# Nanobody substitutions against a Flavobacteriales DUF1801 protein

## The starting interface

The starting design was a nanobody (VHH) modelled against a DUF1801 domain-containing protein from Flavobacteriales.

Target: MHILHELILKIMPDAQLWFLDGKNNEGKIISNPNIGYGLLNLHYTGGKTKAFYQIGMSANTGGISLYIMGIKDKAYLAQTFARQLGKANVSGYCIHFKSLKDLNMTVLEEIIRFGSGPK

Starting design: QVQLVESGGGLVQAGGSLRLSCAASGSISGILSMGWYRQAPGKQRELVAAITSLGATSYADSVKGRFTISRDNAKNTVYLQMNSLKPGDTAVYYCNLFKIENYNPADYWGQGTQVTVSS

The two are predicted to dock like this:
Amino acid sequence: MHILHELILKIMPDAQLWFLDGKNNEGKIISNPNIGYGLLNLHYTGGKTKAFYQIGMSANTGGISLYIMGIKDKAYLAQTFARQLGKANVSGYCIHFKSLKDLNMTVLEEIIRFGSGPK
Amino acid sequence: QVQLVESGGGLVQAGGSLRLSCAASGSISGILSMGWYRQAPGKQRELVAAITSLGATSYADSVKGRFTISRDNAKNTVYLQMNSLKPGDTAVYYCNLFKIENYNPADYWGQGTQVTVSS
Repeated sequence: MHILHELILKIMPDAQLWFLDGKNNEGKIISNPNIGYGLLNLHYTGGKTKAFYQIGMSANTGGISLYIMGIKDKAYLAQTFARQLGKANVSGYCIHFKSLKDLNMTVLEEIIRFGSGPK
Repeated sequence: QVQLVESGGGLVQAGGSLRLSCAASGSISGILSMGWYRQAPGKQRELVAAITSLGATSYADSVKGRFTISRDNAKNTVYLQMNSLKPGDTAVYYCNLFKIENYNPADYWGQGTQVTVSS
């Protein structure tokens, strides 16, 4: 987590930070805590929009999930990076892996630079 | 909670067609995408097709030109028309709904429907 956080901040040094504790408005845990980086505008059903992060990460007992938001083509990450990335599950907007040691760090950095760009 | 109900799987000869459907109900505000993933024995679950809240479609390279995803906006239902089926398309097909719940990424999954393509 710490190494990945520093890598993202190196690429996105001026990014807005998000600290999300995974709790709903009633204080109940509904998801894992996550850290977000940057700002984009999500478009969801009903014609509504919502500010959200460009890149997010969370950890659980199964590993680390890295979210690359704002991708127009949900197949893009898997098609472009999955074969080169190492031991990771690349699915939709999410890259899930157990350890940074399992990854090609050059490819991971390329993914983060892609996710940090204008959308 | 989100409930996803899939139908339309089965056994079909190579070259044949099937149409899968998936109806979503429950807490369905804030949807960013719906779609279909598949998992063959011994393989990771992979994206097959997705449609976003803005109507953009995505396809795995292996199914482009053969599969078509569509959405009925009024019914929160997505369809996967699968034409020119090949034995390599044999898998359990899972409906997926991706949404943001109180700033937390959330994937919801159906129970899966078996598609078997005989040679």

All structures and binding effects were computed, and none was measured. Numbering is sequential along each chain, not by an antibody scheme.

CDR1 lay against target L42, Y44 and T45, while CDR2 and nearby framework residues reached target H43, D73, K74, A75 and Q79. CDR3 covered a largely nonpolar surface including target W18, L20, F52, M69 and Y93. Each mutant was compared with the baseline, the best design up to that point.

## The CDRs and the target's K72–K74 loop

The first mutant was A56->R/A106->L. Binder A56 grazed target K72, and A106 had no lasting contact. The pair appeared beneficial to predicted binding and became the baseline. R56 hydrogen-bonded to the backbone of target K72, and L106 met target I30 and S31. Either longer side chain may have helped by reaching unused surface.

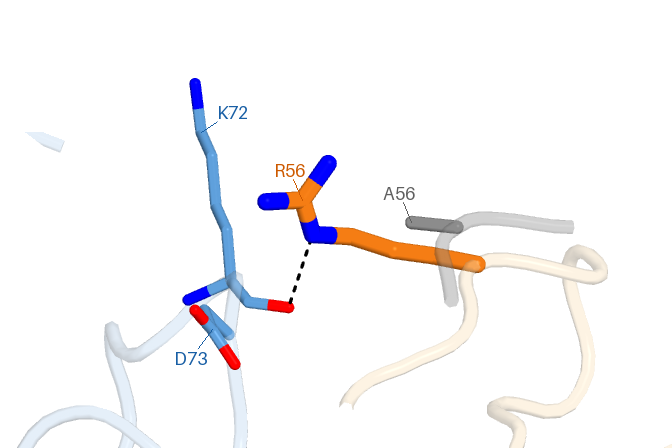
A56->R beside target K72 and D73, with the old side chain gray, the new one orange and target residues blue. Throughout, dashed lines are the polar contacts of just the one model drawn; only those that persist from model to model count as bonds in the text.

S33->R/E101->G replaced a serine hydrogen-bonded to target K74 and a glutamate touching target I30. The predicted outcome was a large loss of engagement. No reliable complex could be modelled, leaving the cause uncertain, although arginine could repel target K74 and glycine could loosen CDR3.

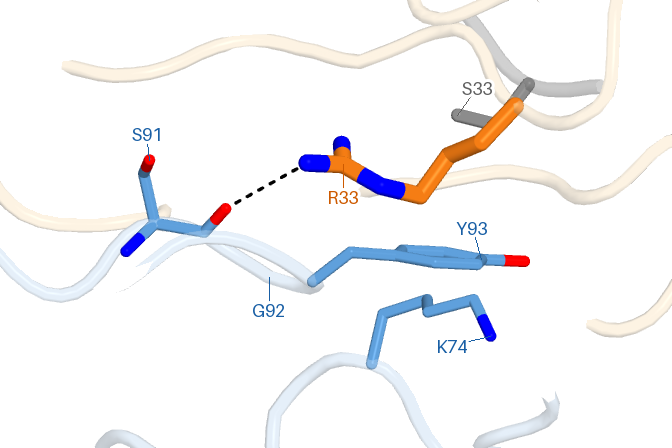
S33->R with target K74, S91, G92 and Y93.

R56->G/F98->M altered the contact with target K72 and a ring resting against target Y67, M69 and Y93. This mutant was expected to bind less well. G56 made no persistent contact, and M98 retained target M69 and Y93. The pairing obscured which substitution mattered.

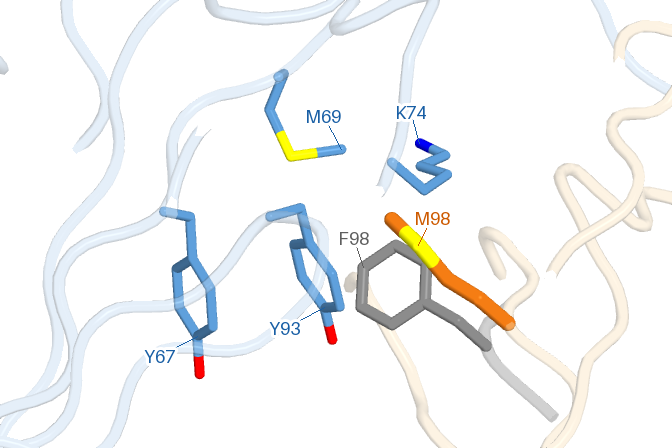
F98->M with target Y67, M69, K74 and Y93.

In L54->F/S58->N, the original leucine touched target H43, Y44 and T45, and the serine hydrogen-bonded to target D73 and the K74 backbone. Calculations indicated that the pair strongly disfavored complex formation. N58 kept both bonds and F54 met target H43 and K72, but binder R56, Y59 and N104 each lost a hydrogen bond. The added bulk may have shifted the fit.

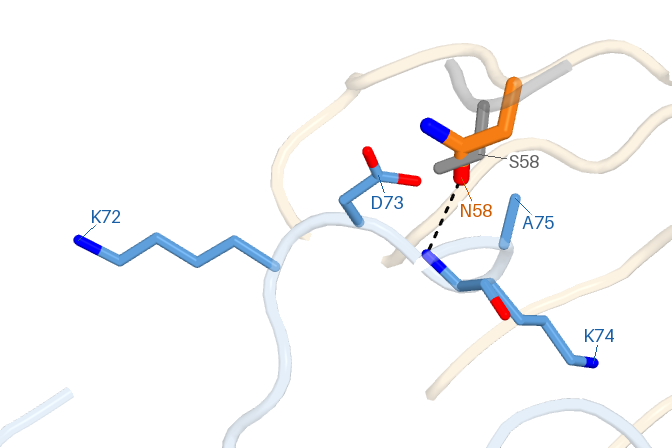
S58->N with target K72, D73, K74 and A75.

## The H43–T45 segment and the surface around Y93

G30->N added a side chain where the binder only brushed target Y44. It appeared inconsequential for predicted binding and was not kept. N30 leaned against target Y44, but binder L54 lost that tyrosine, so contacts may simply have been traded.

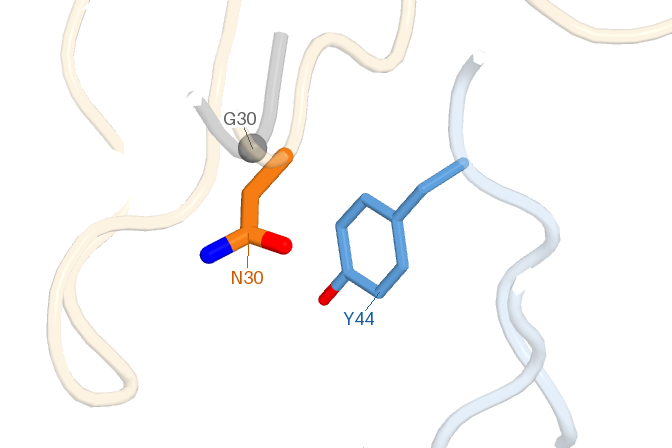
G30->N beside target Y44.

F98->M was then tested alone, replacing the ring against target Y67, M69 and Y93. The predicted outcome was an improvement, and this mutant became the baseline. M98 retained only target Y93, while binder I31 regained backbone hydrogen bonds with target T45. Flexible methionine may have let the binder settle better. The result also implicated G56 in the earlier loss with R56->G/F98->M.

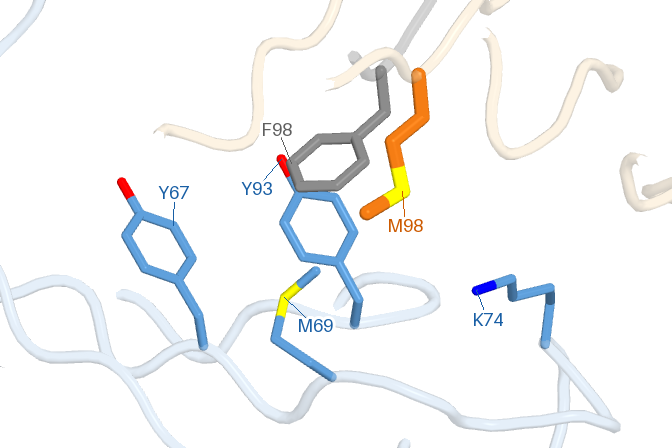
F98->M with target Y67, M69, K74 and Y93.

S33->D/L54->E changed a serine now marginally in contact with target K74 and a leucine lying against target H43. Predicted binding stayed about the same, and the baseline stood. D33 formed a salt bridge with target K74 and a hydrogen bond to target Y93, while E54 hydrogen-bonded to target H43. The new bonds may have been offset by the cost of removing charged groups from water.

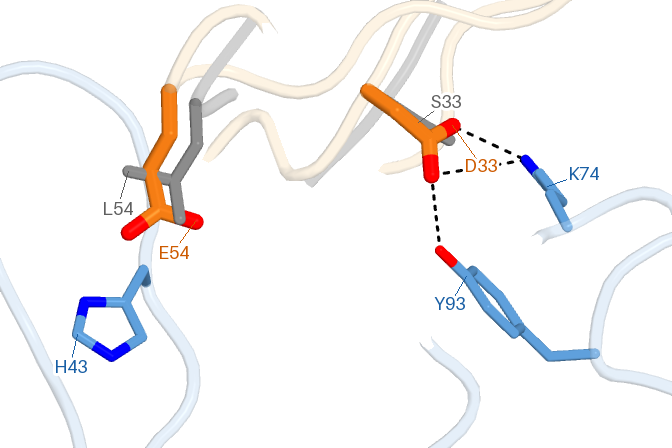
S33->D/L54->E with target H43, K74 and Y93.

S53->L/Y103->K replaced a serine bonded to the backbone of target H43 and a tyrosine nestled among target W18, L20, K50 and F52. Calculations indicated that the pair greatly disfavored binding. No trustworthy pose emerged. Losing the serine hydroxyl, or placing a charge in a mostly nonpolar site beside a lysine, could each have been responsible.

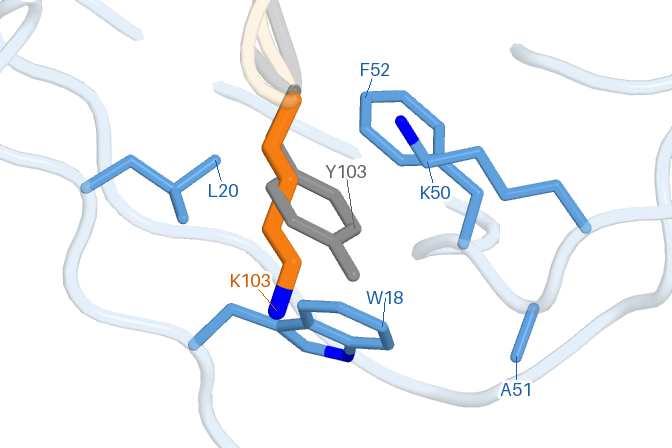
Y103->K with target W18, L20, K50, A51 and F52.

## CDR2 and the adjoining loops

R56->K/Y59->T changed an arginine close to the like-charged target K72 and a tyrosine skimming target A75 and Q79. The pair appeared highly detrimental to predicted binding. K56 still touched target K72, and T59 remained near target Q79. These small contact changes did not explain the loss.

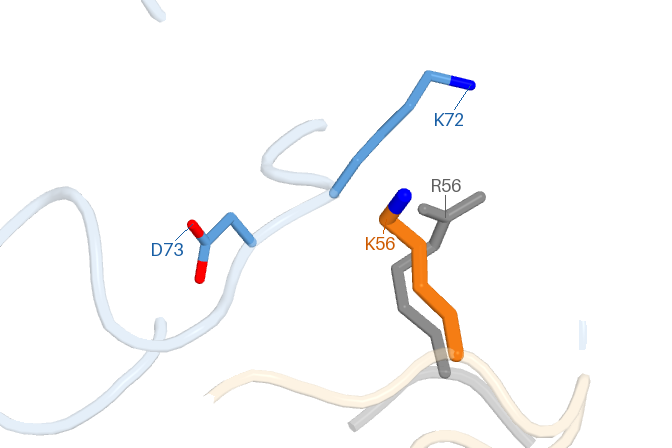
R56->K beside target K72 and D73.

L54->E, made alone, replaced the leucine against target H43. The predicted outcome was a loss, although E54 hydrogen-bonded to that histidine. The bond probably did not repay the partial burial of a carboxylate. By inference, D33 had compensated for this cost in S33->D/L54->E.

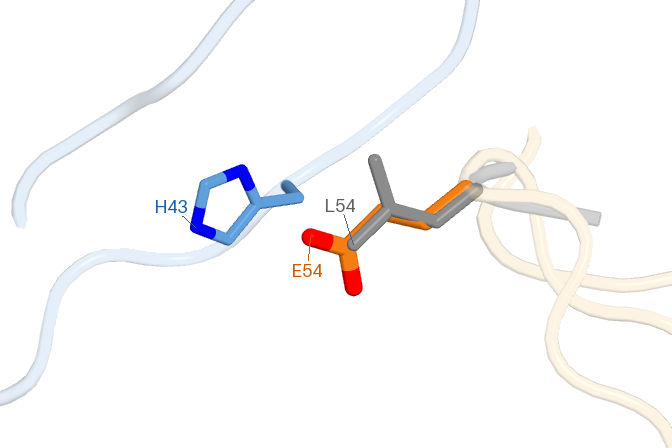
L54->E beside target H43.

S33->D/P105->L replaced the serine at the edge of target K74 and a proline against target Y67, M69 and Y93. This mutant was expected to bind better and became the baseline. D33 again paired with target K74 and Y93, and L105 lay against target F52 and M69. Charge complementarity and nonpolar contact were both plausible contributors, but neither substitution was tested alone.

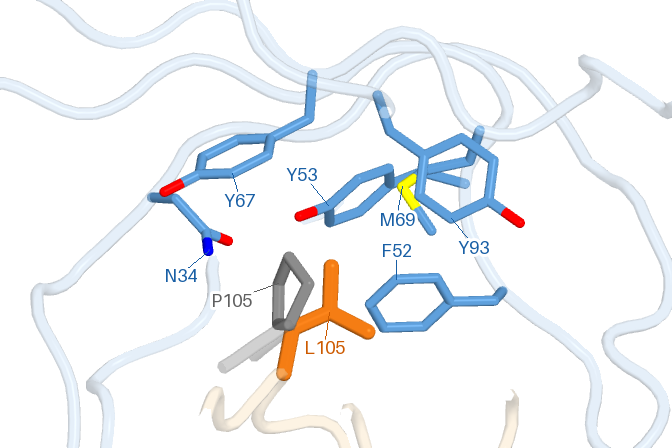
P105->L with target N34, F52, Y53, Y67, M69 and Y93.

R56->I shortened the side chain resting against target K72. Calculations indicated that it was roughly neutral toward complex formation, and R56 was retained. I56 hardly reached the lysine, suggesting that neither close contact nor positive charge was essential here. The earlier glycine may instead have made CDR2 too flexible.

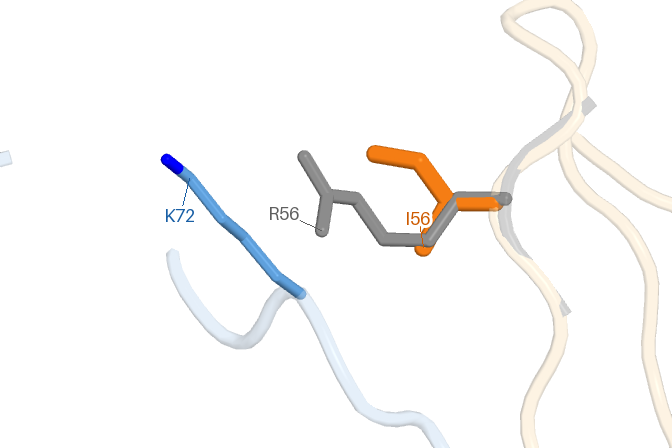
R56->I beside target K72.

## CDR3 contacts and the K74 site

G30->W/L105->R changed a glycine whose backbone bonded to target T45 and the leucine against target F52 and M69. The pair appeared to leave predicted binding about the same and was not adopted. W30 met target Y44, K48 and K50, while R105 kept the leucine's partners and hydrogen-bonded to target Y67. Binder I31 lost its bonds with target T45, possibly cancelling these gains.

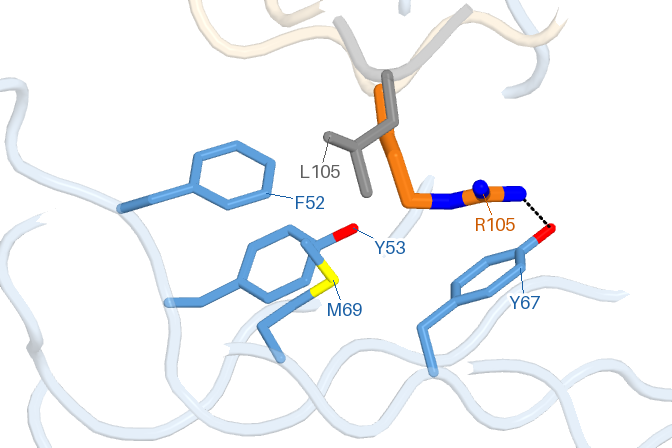
L105->R with target F52, Y53, Y67 and M69.

D33->F/N104->Q replaced the aspartate paired with target K74 and Y93 and an asparagine bonded to target S31 and the K23 backbone. The predicted outcome was a large loss. F33 touched both of the aspartate's partners without polar bonds, and Q104 exchanged target K23 for N34. Losing the salt bridge was a plausible cause, though the longer amide may also have contributed.

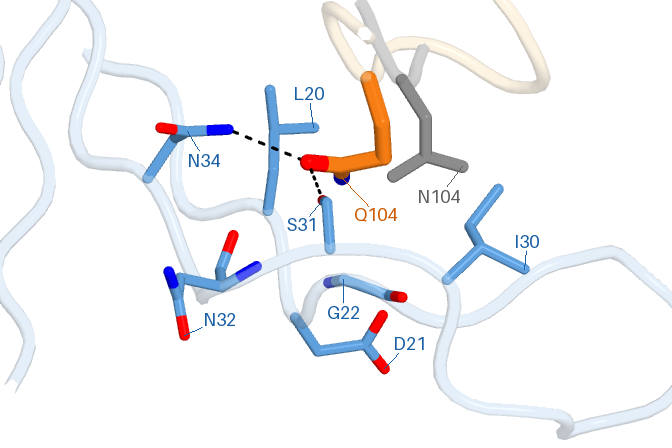
N104->Q with target L20, D21, G22, I30, S31, N32 and N34.

D33->A/M98->F altered the same aspartate and the methionine against target Y93. Weaker binding was expected with this pair in place. A33 touched target K74 without a salt bridge, and F98 met target M69 and Y93. The result fitted both a useful charge at binder position 33 and the earlier preference for M98.

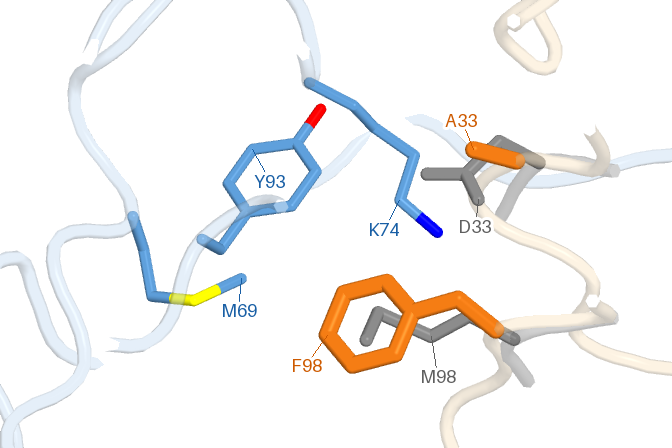
D33->A/M98->F with target M69, K74 and Y93.

S58->M/E101->D replaced the serine bonded to target D73 and K74 and the glutamate touching target I30. Calculations indicated that the pair disfavored complex formation. D101 kept its contact, but M58 lost both hydrogen bonds, and binder D33 lost its bond to target Y93. Disruption of this polar cluster seemed the likelier cause.

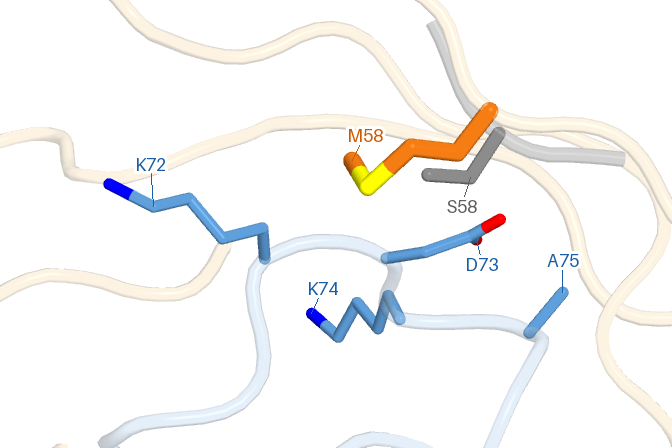
S58->M with target K72, D73, K74 and A75.

## What the predictions favored

The best design carried S33->D/A56->R/F98->M/P105->L/A106->L. It was predicted to bind far better than the starting design, and its interface was modelled with confidence.

Final design: QVQLVESGGGLVQAGGSLRLSCAASGSISGILDMGWYRQAPGKQRELVAAITSLGRTSYADSVKGRFTISRDNAKNTVYLQMNSLKPGDTAVYYCNLMKIENYNLLDYWGQGTQVTVSS

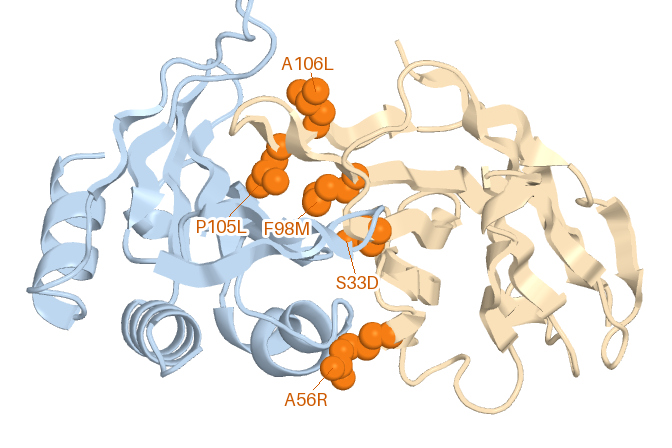
The final complex, with the target pale blue, the binder pale orange and side chains differing from the start shown as orange spheres.

The predictions favored polar partners around target D73 and K74: an aspartate at binder position 33 and a small hydroxyl at 58. On the nonpolar surface, they favored binder M98 against target Y93, with Y103 retained against target W18, L20 and F52. The leading design also placed L105 against target F52 and M69 and L106 against target I30. Its hydrogen bonds ran from the CDR1 backbone to target T45, from binder S53 to the target H43 backbone, and from binder N104 to target K23 and S31. Binder position 54 preferred leucine to glutamate, while 56 accepted arginine or isoleucine and 30 tolerated asparagine.

The predictions argued against glutamate at binder position 54 and probably glycine at 56. Positive or bulky residues at 33, larger residues at 53 or 58, lysine at 103 and the R56->K/Y59->T combination also fared poorly, although that evidence came only from paired substitutions.